The target was the uncharacterized protein YOR238W from Saccharomyces cerevisiae.

Target sequence: MDEKVELILVPCHSIWKSSSHPSDNSVNLGQLPEYWHLAPFQYEGNDHLAFIKHGLTAIKLLLQRFDTATVIFSGSQTKKEAGAISEAQSYYFLFEKLIRYVMSNDNIDVPNFDNELRLLLKEVKNLLSSQNVNVDELFYGGSITTEEFSLDSFDNLIYSIYRFEEVNKKFPQKITIIGFAFKMPRFISCHAKAIDYPQSNITYIGIDPKPANYNQTQLSKYYDDLVQMEDKNALSLFSSDWYATKDRLLTKKRSRNPFNRTAPYAQNIFCKENGKRIEGIEDDEEYFETKIKCKMPWSSPRQ

Starting nanobody, numbered sequentially along its chain: QLQLVESGGGLVQAGGSLRLSCTASGSDYAMGWFRQGPGKEREFVAFISWSGGSTYYADSVKGRFTISRDNAKNTLYLQMNSLKSEDTAVYYCAAGDWYSDVSMDVWGKGTRVTVSS

Computed backbone of the complex, before any changes:
């Protein structure tokens, strides 16, 4: 049995509509925004193409590290209109379809993929072919799985750590997060620190959204707004509510759970015995110092 | 809990104008408009960032529709000019957390716009 030591984490951001079919007989591979349950702001950035880049990057890394890594797509049943399907499961279905598509077709020039995505897809196809990969083993052999209960970025990290332990019977010694570059500070400077995960053992690979047909002035404004809104609506909030147990972040978390999912990770310190999250931590620094610091299975030993 | 209430729909002749409003019960959300025509899937119309500094439009409405917001009143607007019969739809206000790791969508009940030829 291979010894799995690395978690490759892909936080999910939408639900792919597997049943959507183009009228022109092309194949739905997630390349158009109407193939996803997108929020309004996700249309401007062509965010759906970034979602595909995140997942393909994770699979590329897995192919290079197959014996030691597990990929986890992380995201819950967050869209009432999509029904009882999680973001994570929809990513899993999409990437299985996409990988089987590239293995079955010589021409993989997918319409509406941008240049970066086309190059990434070609790289993944070359790795699959050169390693003679069995796609059934890749997807059904335990190297790619889902975490389906996360309702925010803190959950993406902590629930995926416990999901990794559930699958591999040990906690990850290394974490690679693949997500939006503008979100890196909240994951590295807030979430990882809040759970005492060693900074030297966590890496972030960032791939931002890319608006189509914007000139340089429009692009500059888009990315400036991205960073400002990230700071105001996420980073600053997590800086004063480390575990997302208070008013604003808790309200946002609750609104993301239209199907009333309860996480099954009973050993998770942030869940009660009934599976519900701990709420109302008043002093996060005191909570960290007394409950977390040097006390997590992944904490560094005291020197 | 965030709630969205649309208003301003109605019957209008082609070439005419309407202004839609959406009042939110809370603040600090990115907001936009979607629409659903008879027998069609819901489609994106327009988006405005929390600050109002960034706007984005579907190609079918560019130059004809203008999205704006008044954060003091928690109200989103859609000014629709040069209306066409193809614009006939139920218009939905939507709000989402800007750059959330797990997307959040809240939808209004919709307001009907009918464009007669």
């Amino acid at each position: 049995m291979d010894e799995k030591v690395e978690l490759i984490l892909v936080p999910c951001h939408s639900i792919w509509k597997s049943s959507s079919h183009p009228s022109d007989n092309s194949v739905n591979l997630g390349q158009l925004p109407e193939y996803w349950h997108l929020a309004p702001f996700q249309y401007e950035g062509n965010d759906h193409l970034a979602f595909i880049k995140h997942g393909l990057t994770a699979i590329k890394l897995l192919l290079q590290r197959f014996d030691t890594a597990t990929v986890i797509f992380s995201g819950s049943q967050t869209k009432k209109e999509a029904g009882a399907i999680s973001e994570a499961q929809s990513y899993y279905f999409l990437f299985e379809k996409l990988i089987r598509y590239v293995m079955s077709n010589d021409n993989i020039d997918v319409p509406n993929f941008d240049n970066e995505l086309r190059l990434l897809l070609k790289e993944v196809k070359n790795l699959l072919s050169s390693q003679n990969v069995n796609v059934d083993e890749l997807f059904y052999g335990g190297s790619i799985t889902t975490e389906e209960f996360s309702l925010d970025s803190f959950d993406n990290l902590i629930y995926s750590i416990y999901r990794f332990e559930e699958v591999n019977k040990k906690f990850p010694q290394k974490i690679t997060i693949i997500g939006f570059a503008f979100k890196m500070p909240r994951f590295i400077s807030c979430h990882a620190k809040a759970i005492d995960y060693p900074q030297s053992n966590i890496t972030y690979i960032g791939i931002d959204p890319k608006p189509a047909n914007y000139n340089q002035t429009q692009l500059s404004k888009y990315y400036d707004d991205l960073v400002q809104m990230e700071d105001k609506n996420a980073l600053s909030l997590f800086s004063s509510d480390w575990y997302a147990t208070k008013d604003r972040l808790l309200t946002k978390k609750r609104s993301r759970n239209p199907f009333n999912r309860t996480a099954p990770y009973a050993q998770n310190i942030f869940c009660k015995e009934n599976g519900k999250r701990i709420e109302g931590i008043e002093d996060d620094e005191e909570y960290f110092e007394t409950k977390i610091k040097c006390k997590m299975p992944w904490s560094s030993p005291r020197q | 809990q965030l709630q969205l209430v649309e208003s301003g729909g109605g019957l209008v002749q082609a070439g005419g104008s309407l202004r839609l409003s959406c009042t939110a019960s809370g603040s600090d959300y990115a907001m936009g408009w979607f629409r659903q025509g008879p027998g069609k899937e819901r489609e994106f119309v327009a988006f405005i960032s929390w600050s109002g500094g960034s706007t984005y439009y579907a190609d079918s409405v560019k130059g004809r529709f203008t999205i704006s917001r008044d954060n003091a009143k928690n109200t989103l607007y859609l000014q629709m000019n040069s209306l066409k019969s193809e614009d006939t739809a139920v218009y939905y206000c939507a709000a989402g957390d800007w750059y959330s790791d797990v997307s959040m969508d809240v939808w209004g009940k919709g307001t009907r716009v009918t464009v007669s030829s």

All structures and effects on binding were computational judgments drawn from a predicted interface, not measurements.

## Step 1: Positions 47, 97, 98, 104 and 106

With Phe47Tyr, Asp97Glu, Trp98Pro, Met104Tyr and Val106His, predicted affinity rose, and this variant became the working design. Tyr47 kept the ring's packing against target Pro40 and Phe41 while adding a hydrogen bond to Glu44. The longer Glu97 retained a salt bridge to target Lys252 and exchanged Arg256 for Arg248. Pro98, like the tryptophan, rested on target Phe41 and Met229, but its backbone also bonded to Asn233. The added hydrogen bonds may have helped, although no substitution was tested alone.

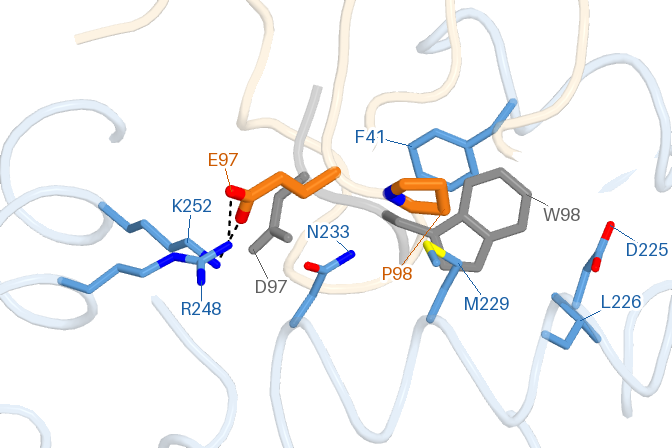
Trp98Pro and Asp97Glu near target Phe41, Met229, Asn233 and Lys252, with old side chains gray, new ones orange and target residues blue. Only one of the repeated predictions is pictured each time, with dashes for its possible hydrogen bonds; the text follows the consensus of the predictions, so the two can differ.

## Step 2: Positions 32, 47, 51, 98 and 99

Gly32Phe, Tyr47Trp, Ser51Tyr, Pro98Ser and Tyr99Asp were predicted to be very harmful and were discarded. The variant could not be placed reliably on the target. Tyr99 had lain against target Phe41, Phe182 and Leu226, hydrogen-bonding to Asp47 and Tyr222. A short, charged aspartate would probably suit that largely hydrophobic site poorly, though added bulk elsewhere could also have been responsible.

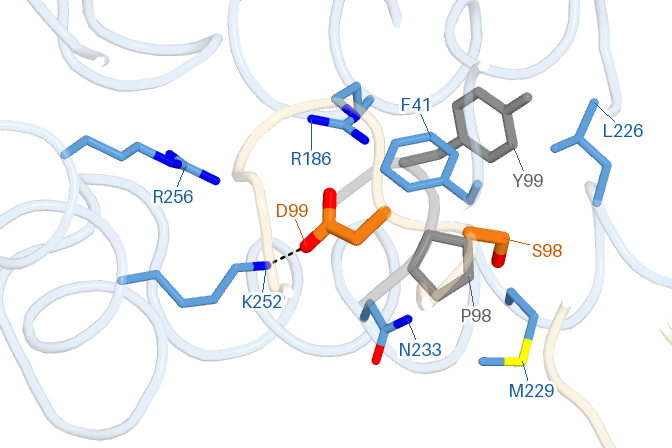
Tyr99Asp and Pro98Ser with target Phe41, Arg186, Leu226 and Met229.

## Step 3: Positions 100 and 103

Ser100Glu and Ser103Asp left predicted affinity about the same and were not kept. Glu100 turned the serine's hydrogen bonds to target Lys252 and Arg256 into salt bridges, while Asp103 paired with target Lys79. However, the binder shifted, its Glu97 lost Lys252, and Asp103 lay near the like charge of target Glu81. These gains and costs may have cancelled.

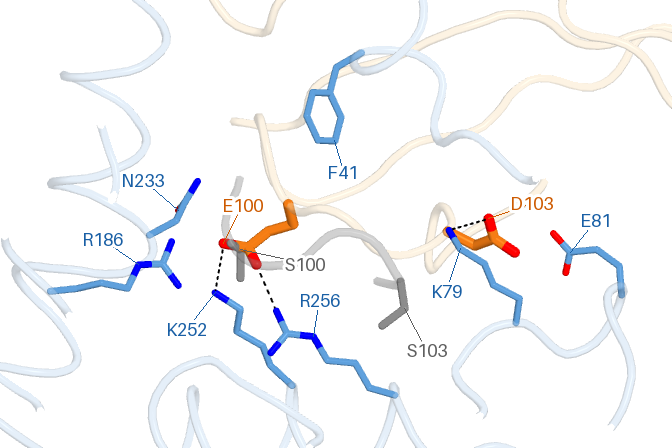
Ser100Glu and Ser103Asp with target Lys79, Glu81, Lys252 and Arg256.

## Step 4: Positions 47, 50, 51 and 94

Predicted affinity fell sharply with Tyr47Lys, Trp50Tyr, Ser51Arg and Ala94Trp, so the working design stood. No dependable binding geometry emerged. The substitutions removed the ring lying on target Pro40 and Phe41, shrank the one on Met229, and enlarged two residues that had only grazed the target. Lost packing and crowding were both plausible causes.

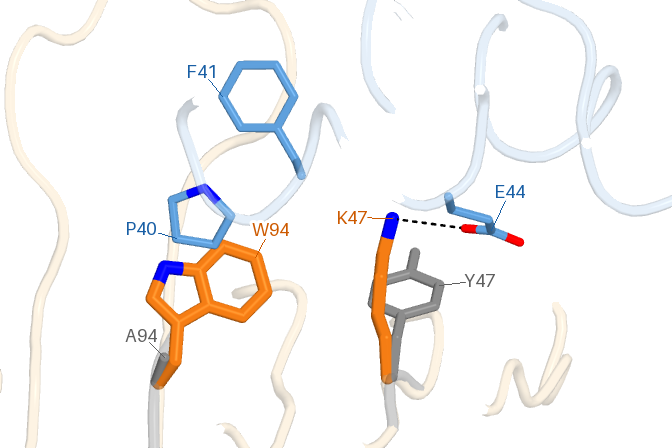
Tyr47Lys and Ala94Trp near target Pro40, Phe41 and Glu44, with the old binder laid onto the new pose.

## Step 5: Positions 54, 96, 102, 103 and 106

Ser54Arg, Gly96Ser, Val102Thr, Ser103Asp and His106Val were expected to enhance affinity, and all were carried forward. Ser54 had hydrogen-bonded to target Glu44, whereas the long, cationic arginine formed salt bridges to both Glu44 and Asp225 and leaned on Tyr222. Ser96 added contact with target Phe41, and position 102 moved from target His13 to Lys252 and Arg256. Bridging the acidic residues offered the clearest explanation, but its share was not isolated.

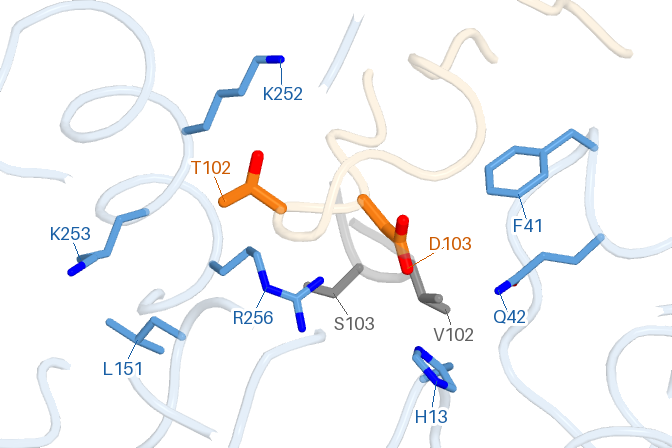
Val102Thr and Ser103Asp near target His13, Lys252 and Arg256, with the old binder laid onto the new pose.

## Step 6: Positions 30, 32 and 101

Ala30Tyr, Gly32Ile and Asp101His gave far lower predicted affinity and were dropped. Asp101 had hydrogen-bonded to the backbone and side chain of target Ser153 and paired with Lys183 and Arg186. Histidine lacks the negative charge those salt bridges need. With the new placement uncertain, though, the bulkier binder residues at 30 and 32 remained suspects too.

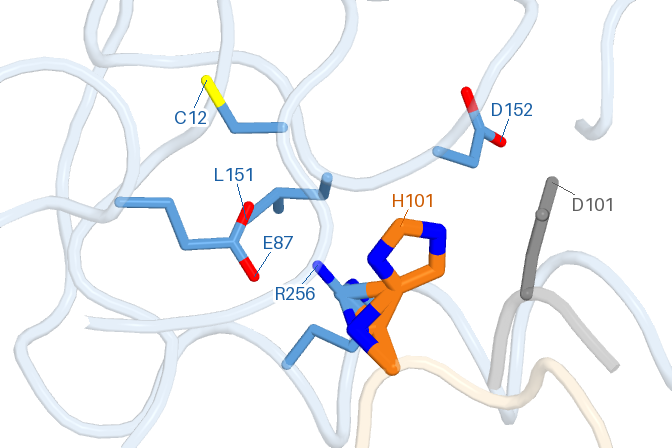
Asp101His near target Cys12, Glu87 and Asp152, with the old binder laid onto the new pose.

## Step 7: Positions 29, 54 and 106

Predicted affinity fell with Tyr29Phe, Arg54Ser and Val106Tyr, and none was retained. Binder positions 29 and 106 had no persistent target contact before or after. Restoring Ser54 left a hydrogen bond to target Glu44 in place of the salt bridges to Glu44 and Asp225. This supported a role for the arginine, although binder Tyr99 also lost its bond to target Asp47.

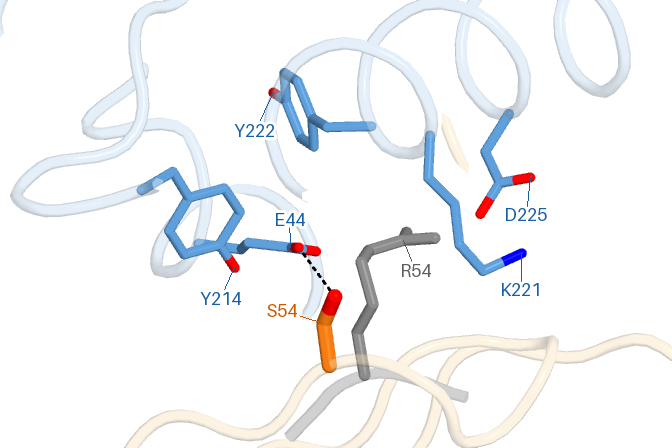
Arg54Ser with target Glu44, Tyr222 and Asp225.

## Step 8: Positions 49 and 96

Ser49His and Ser96Ala were predicted to be harmless but no real gain, leaving the working design unchanged. His49 reached target Asp225 with a new hydrogen bond, perhaps offset by binder Arg54 losing its packing on Glu44 and Asp225. Ala96 touched target Phe41 as serine had, suggesting that the hydroxyl was dispensable.

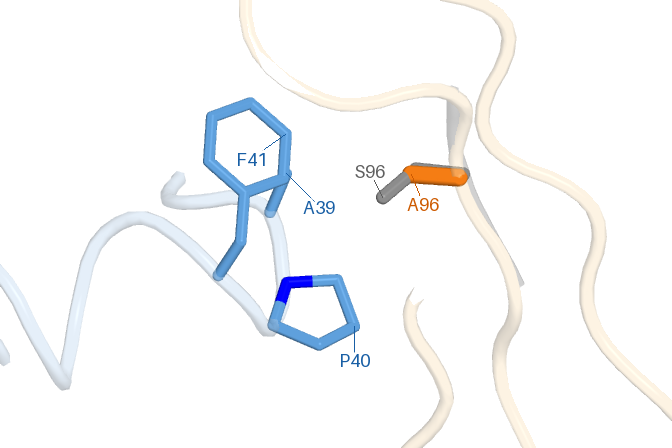
Ser96Ala with target Ala39, Pro40 and Phe41.

## Step 9: Positions 53, 96 and 104

After Gly53Glu, Ser96Ala and Tyr104Met, predicted affinity was slightly higher, and this became the working design. Each position kept its target neighbor: 53 brushed Lys221, 96 lay on Phe41, and 104 on Ser255. Binder Ala30 newly met target Phe41. Snugger nonpolar packing around that ring may have contributed, but the contacts explained little.

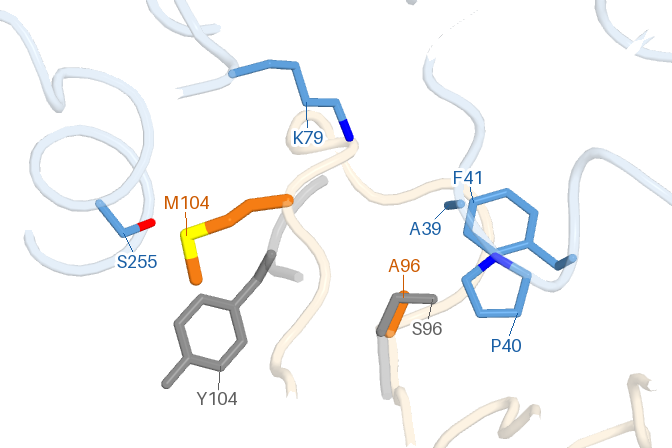
Ser96Ala and Tyr104Met with target Pro40, Phe41 and Ser255.

## Step 10: Positions 30 and 53

Ala30Ser and Glu53Asp were predicted to be neutral and were not adopted. Asp53 formed a salt bridge to target Lys221 but also approached the like charge of Asp225, while Ser30 loosened the contact with target Phe41. Either cost could have absorbed the benefit of the new pairing.

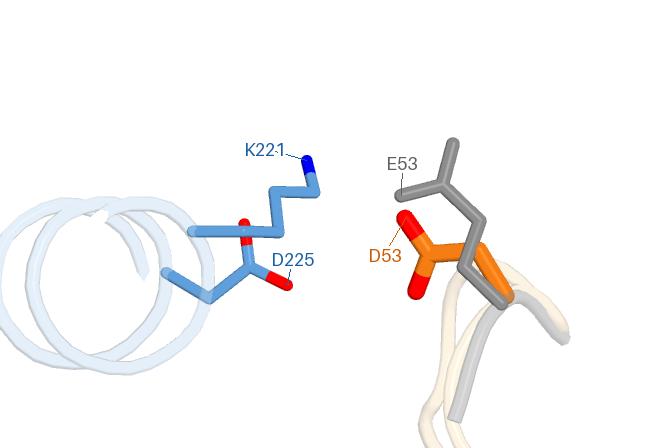
Glu53Asp with target Lys221 and Asp225.

## Step 11: Positions 53 and 100

Predicted affinity held roughly steady with Glu53Asp and Ser100Gln, which were set aside. Asp53 again met both attraction and repulsion. Where Ser100 had made only glancing contact, glutamine hydrogen-bonded to target Lys183 and lay against Arg256. Possibly balancing this, binder Pro98 lost its bond to target Asn233, and binder Tyr99 left target Phe41.

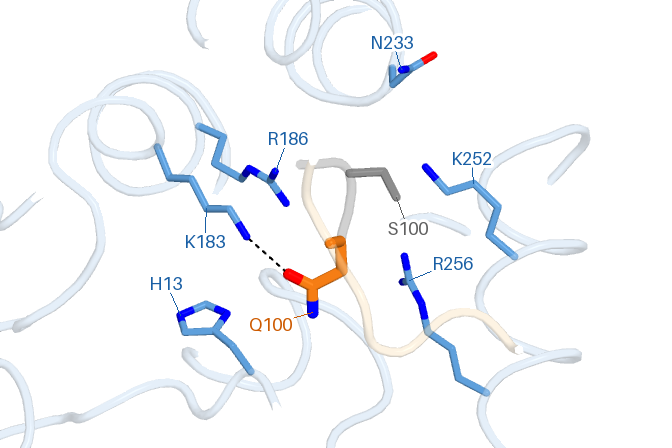
Ser100Gln with target Lys183, Asn233 and Arg256.

## Step 12: Tyrosine at 54, threonine at 101

Arg54Tyr and Asp101Thr were expected to reduce affinity greatly and were rejected. Tyr54 gave up the salt bridges to target Glu44 and Asp225, settling against Gln218 and Lys221. Thr101 left target Ser153 and Arg186 for Ala234, Phe238 and Leu249. Packing elsewhere apparently could not replace complementary charges.

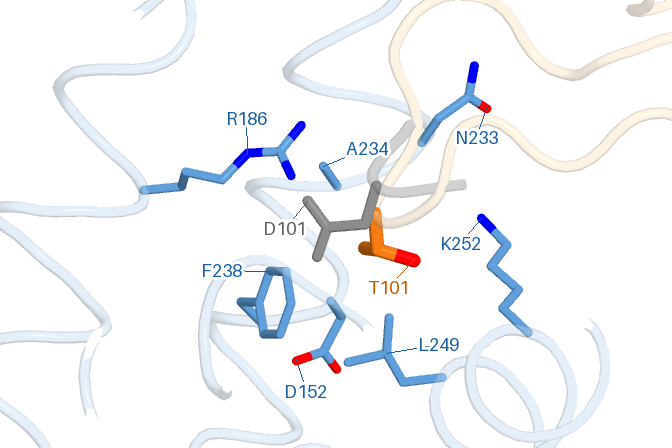
Asp101Thr with target Arg186, Ala234, Phe238 and Leu249.

## Step 13: Tyrosine at 54, histidine at 101

Combining Arg54Tyr with Asp101His also made predicted affinity far lower, and the working design was retained. Tyr54 now lay on target Tyr214 and Gln218. His101 hydrogen-bonded to target Cys12 and His13 instead of Ser153, and binder Pro98 and Tyr99 lost backbone bonds to the target. Missing salt bridges were again a likely cause, though the two positions' effects could not be separated.

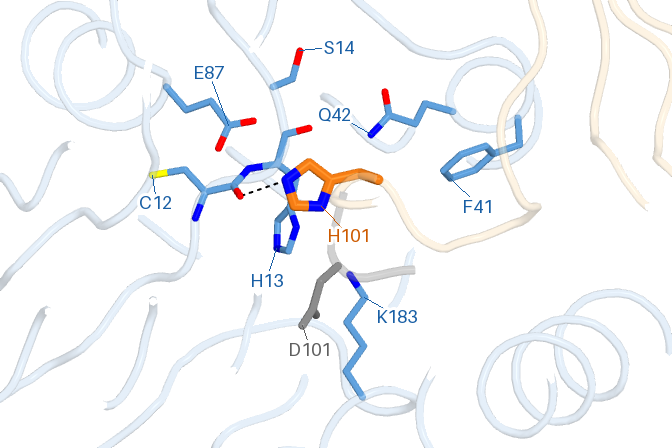
Asp101His near target Cys12, His13 and Lys183, with the old binder laid onto the new pose.

## Step 14: Positions 26 and 53

Gly26Glu and Glu53Asp made little difference to predicted affinity and were not carried forward. Neither new residue engaged the target consistently, and their predecessors had at most grazed it. The absence of Asp53's earlier salt bridge to target Lys221 suggested that this pairing was marginal.

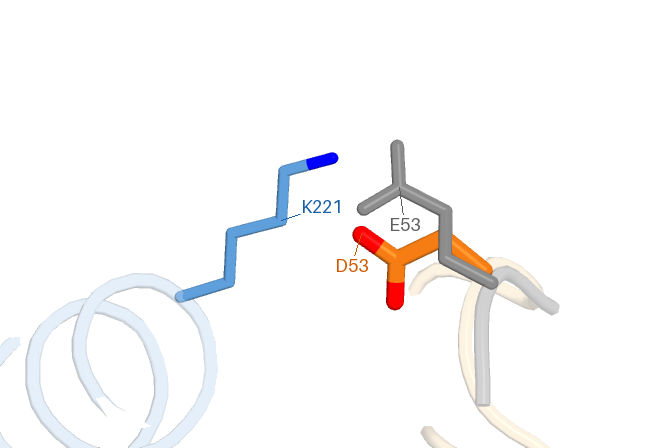
Glu53Asp with target Lys221.

## What the predictions favored

The best design came from step 9. Its predicted affinity was far higher than the starting nanobody's, with moderate confidence in the modelled interface. It carried Phe47Tyr, Gly53Glu, Ser54Arg, Gly96Ala, Asp97Glu, Trp98Pro, Val102Thr and Ser103Asp.

Final sequence: QLQLVESGGGLVQAGGSLRLSCTASGSDYAMGWFRQGPGKEREFVAYISWSGERTYYADSVKGRFTISRDNAKNTLYLQMNSLKSEDTAVYYCAAAEPYSDTDMDVWGKGTRVTVSS

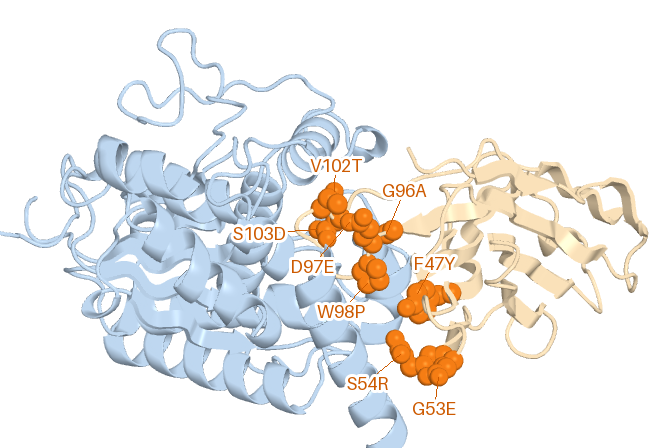
The final complex, with the target pale blue, the binder pale orange and side chains that differ from the start as orange spheres.

The predictions favored a binder that surrounded target Pro40 and Phe41 with aromatic and compact nonpolar side chains: tyrosines at 47 and 99, which also supplied hydrogen bonds, alanines at 30 and 96, and proline at 98. They also favored matched charges, with Arg54 spanning target Glu44 and Asp225, Asp101 engaging target Ser153 and Arg186, and Glu97 facing target Lys252.

Because substitutions came in groups, these preferences remained inferences. Extra salt bridges from binder positions 53, 100 and 103 brought no evident predicted gain. The combinations to avoid were those that removed the charge at 54 or 101, or replaced Tyr47 or Tyr99 while putting bulky residues at small positions such as 32, 51 and 94.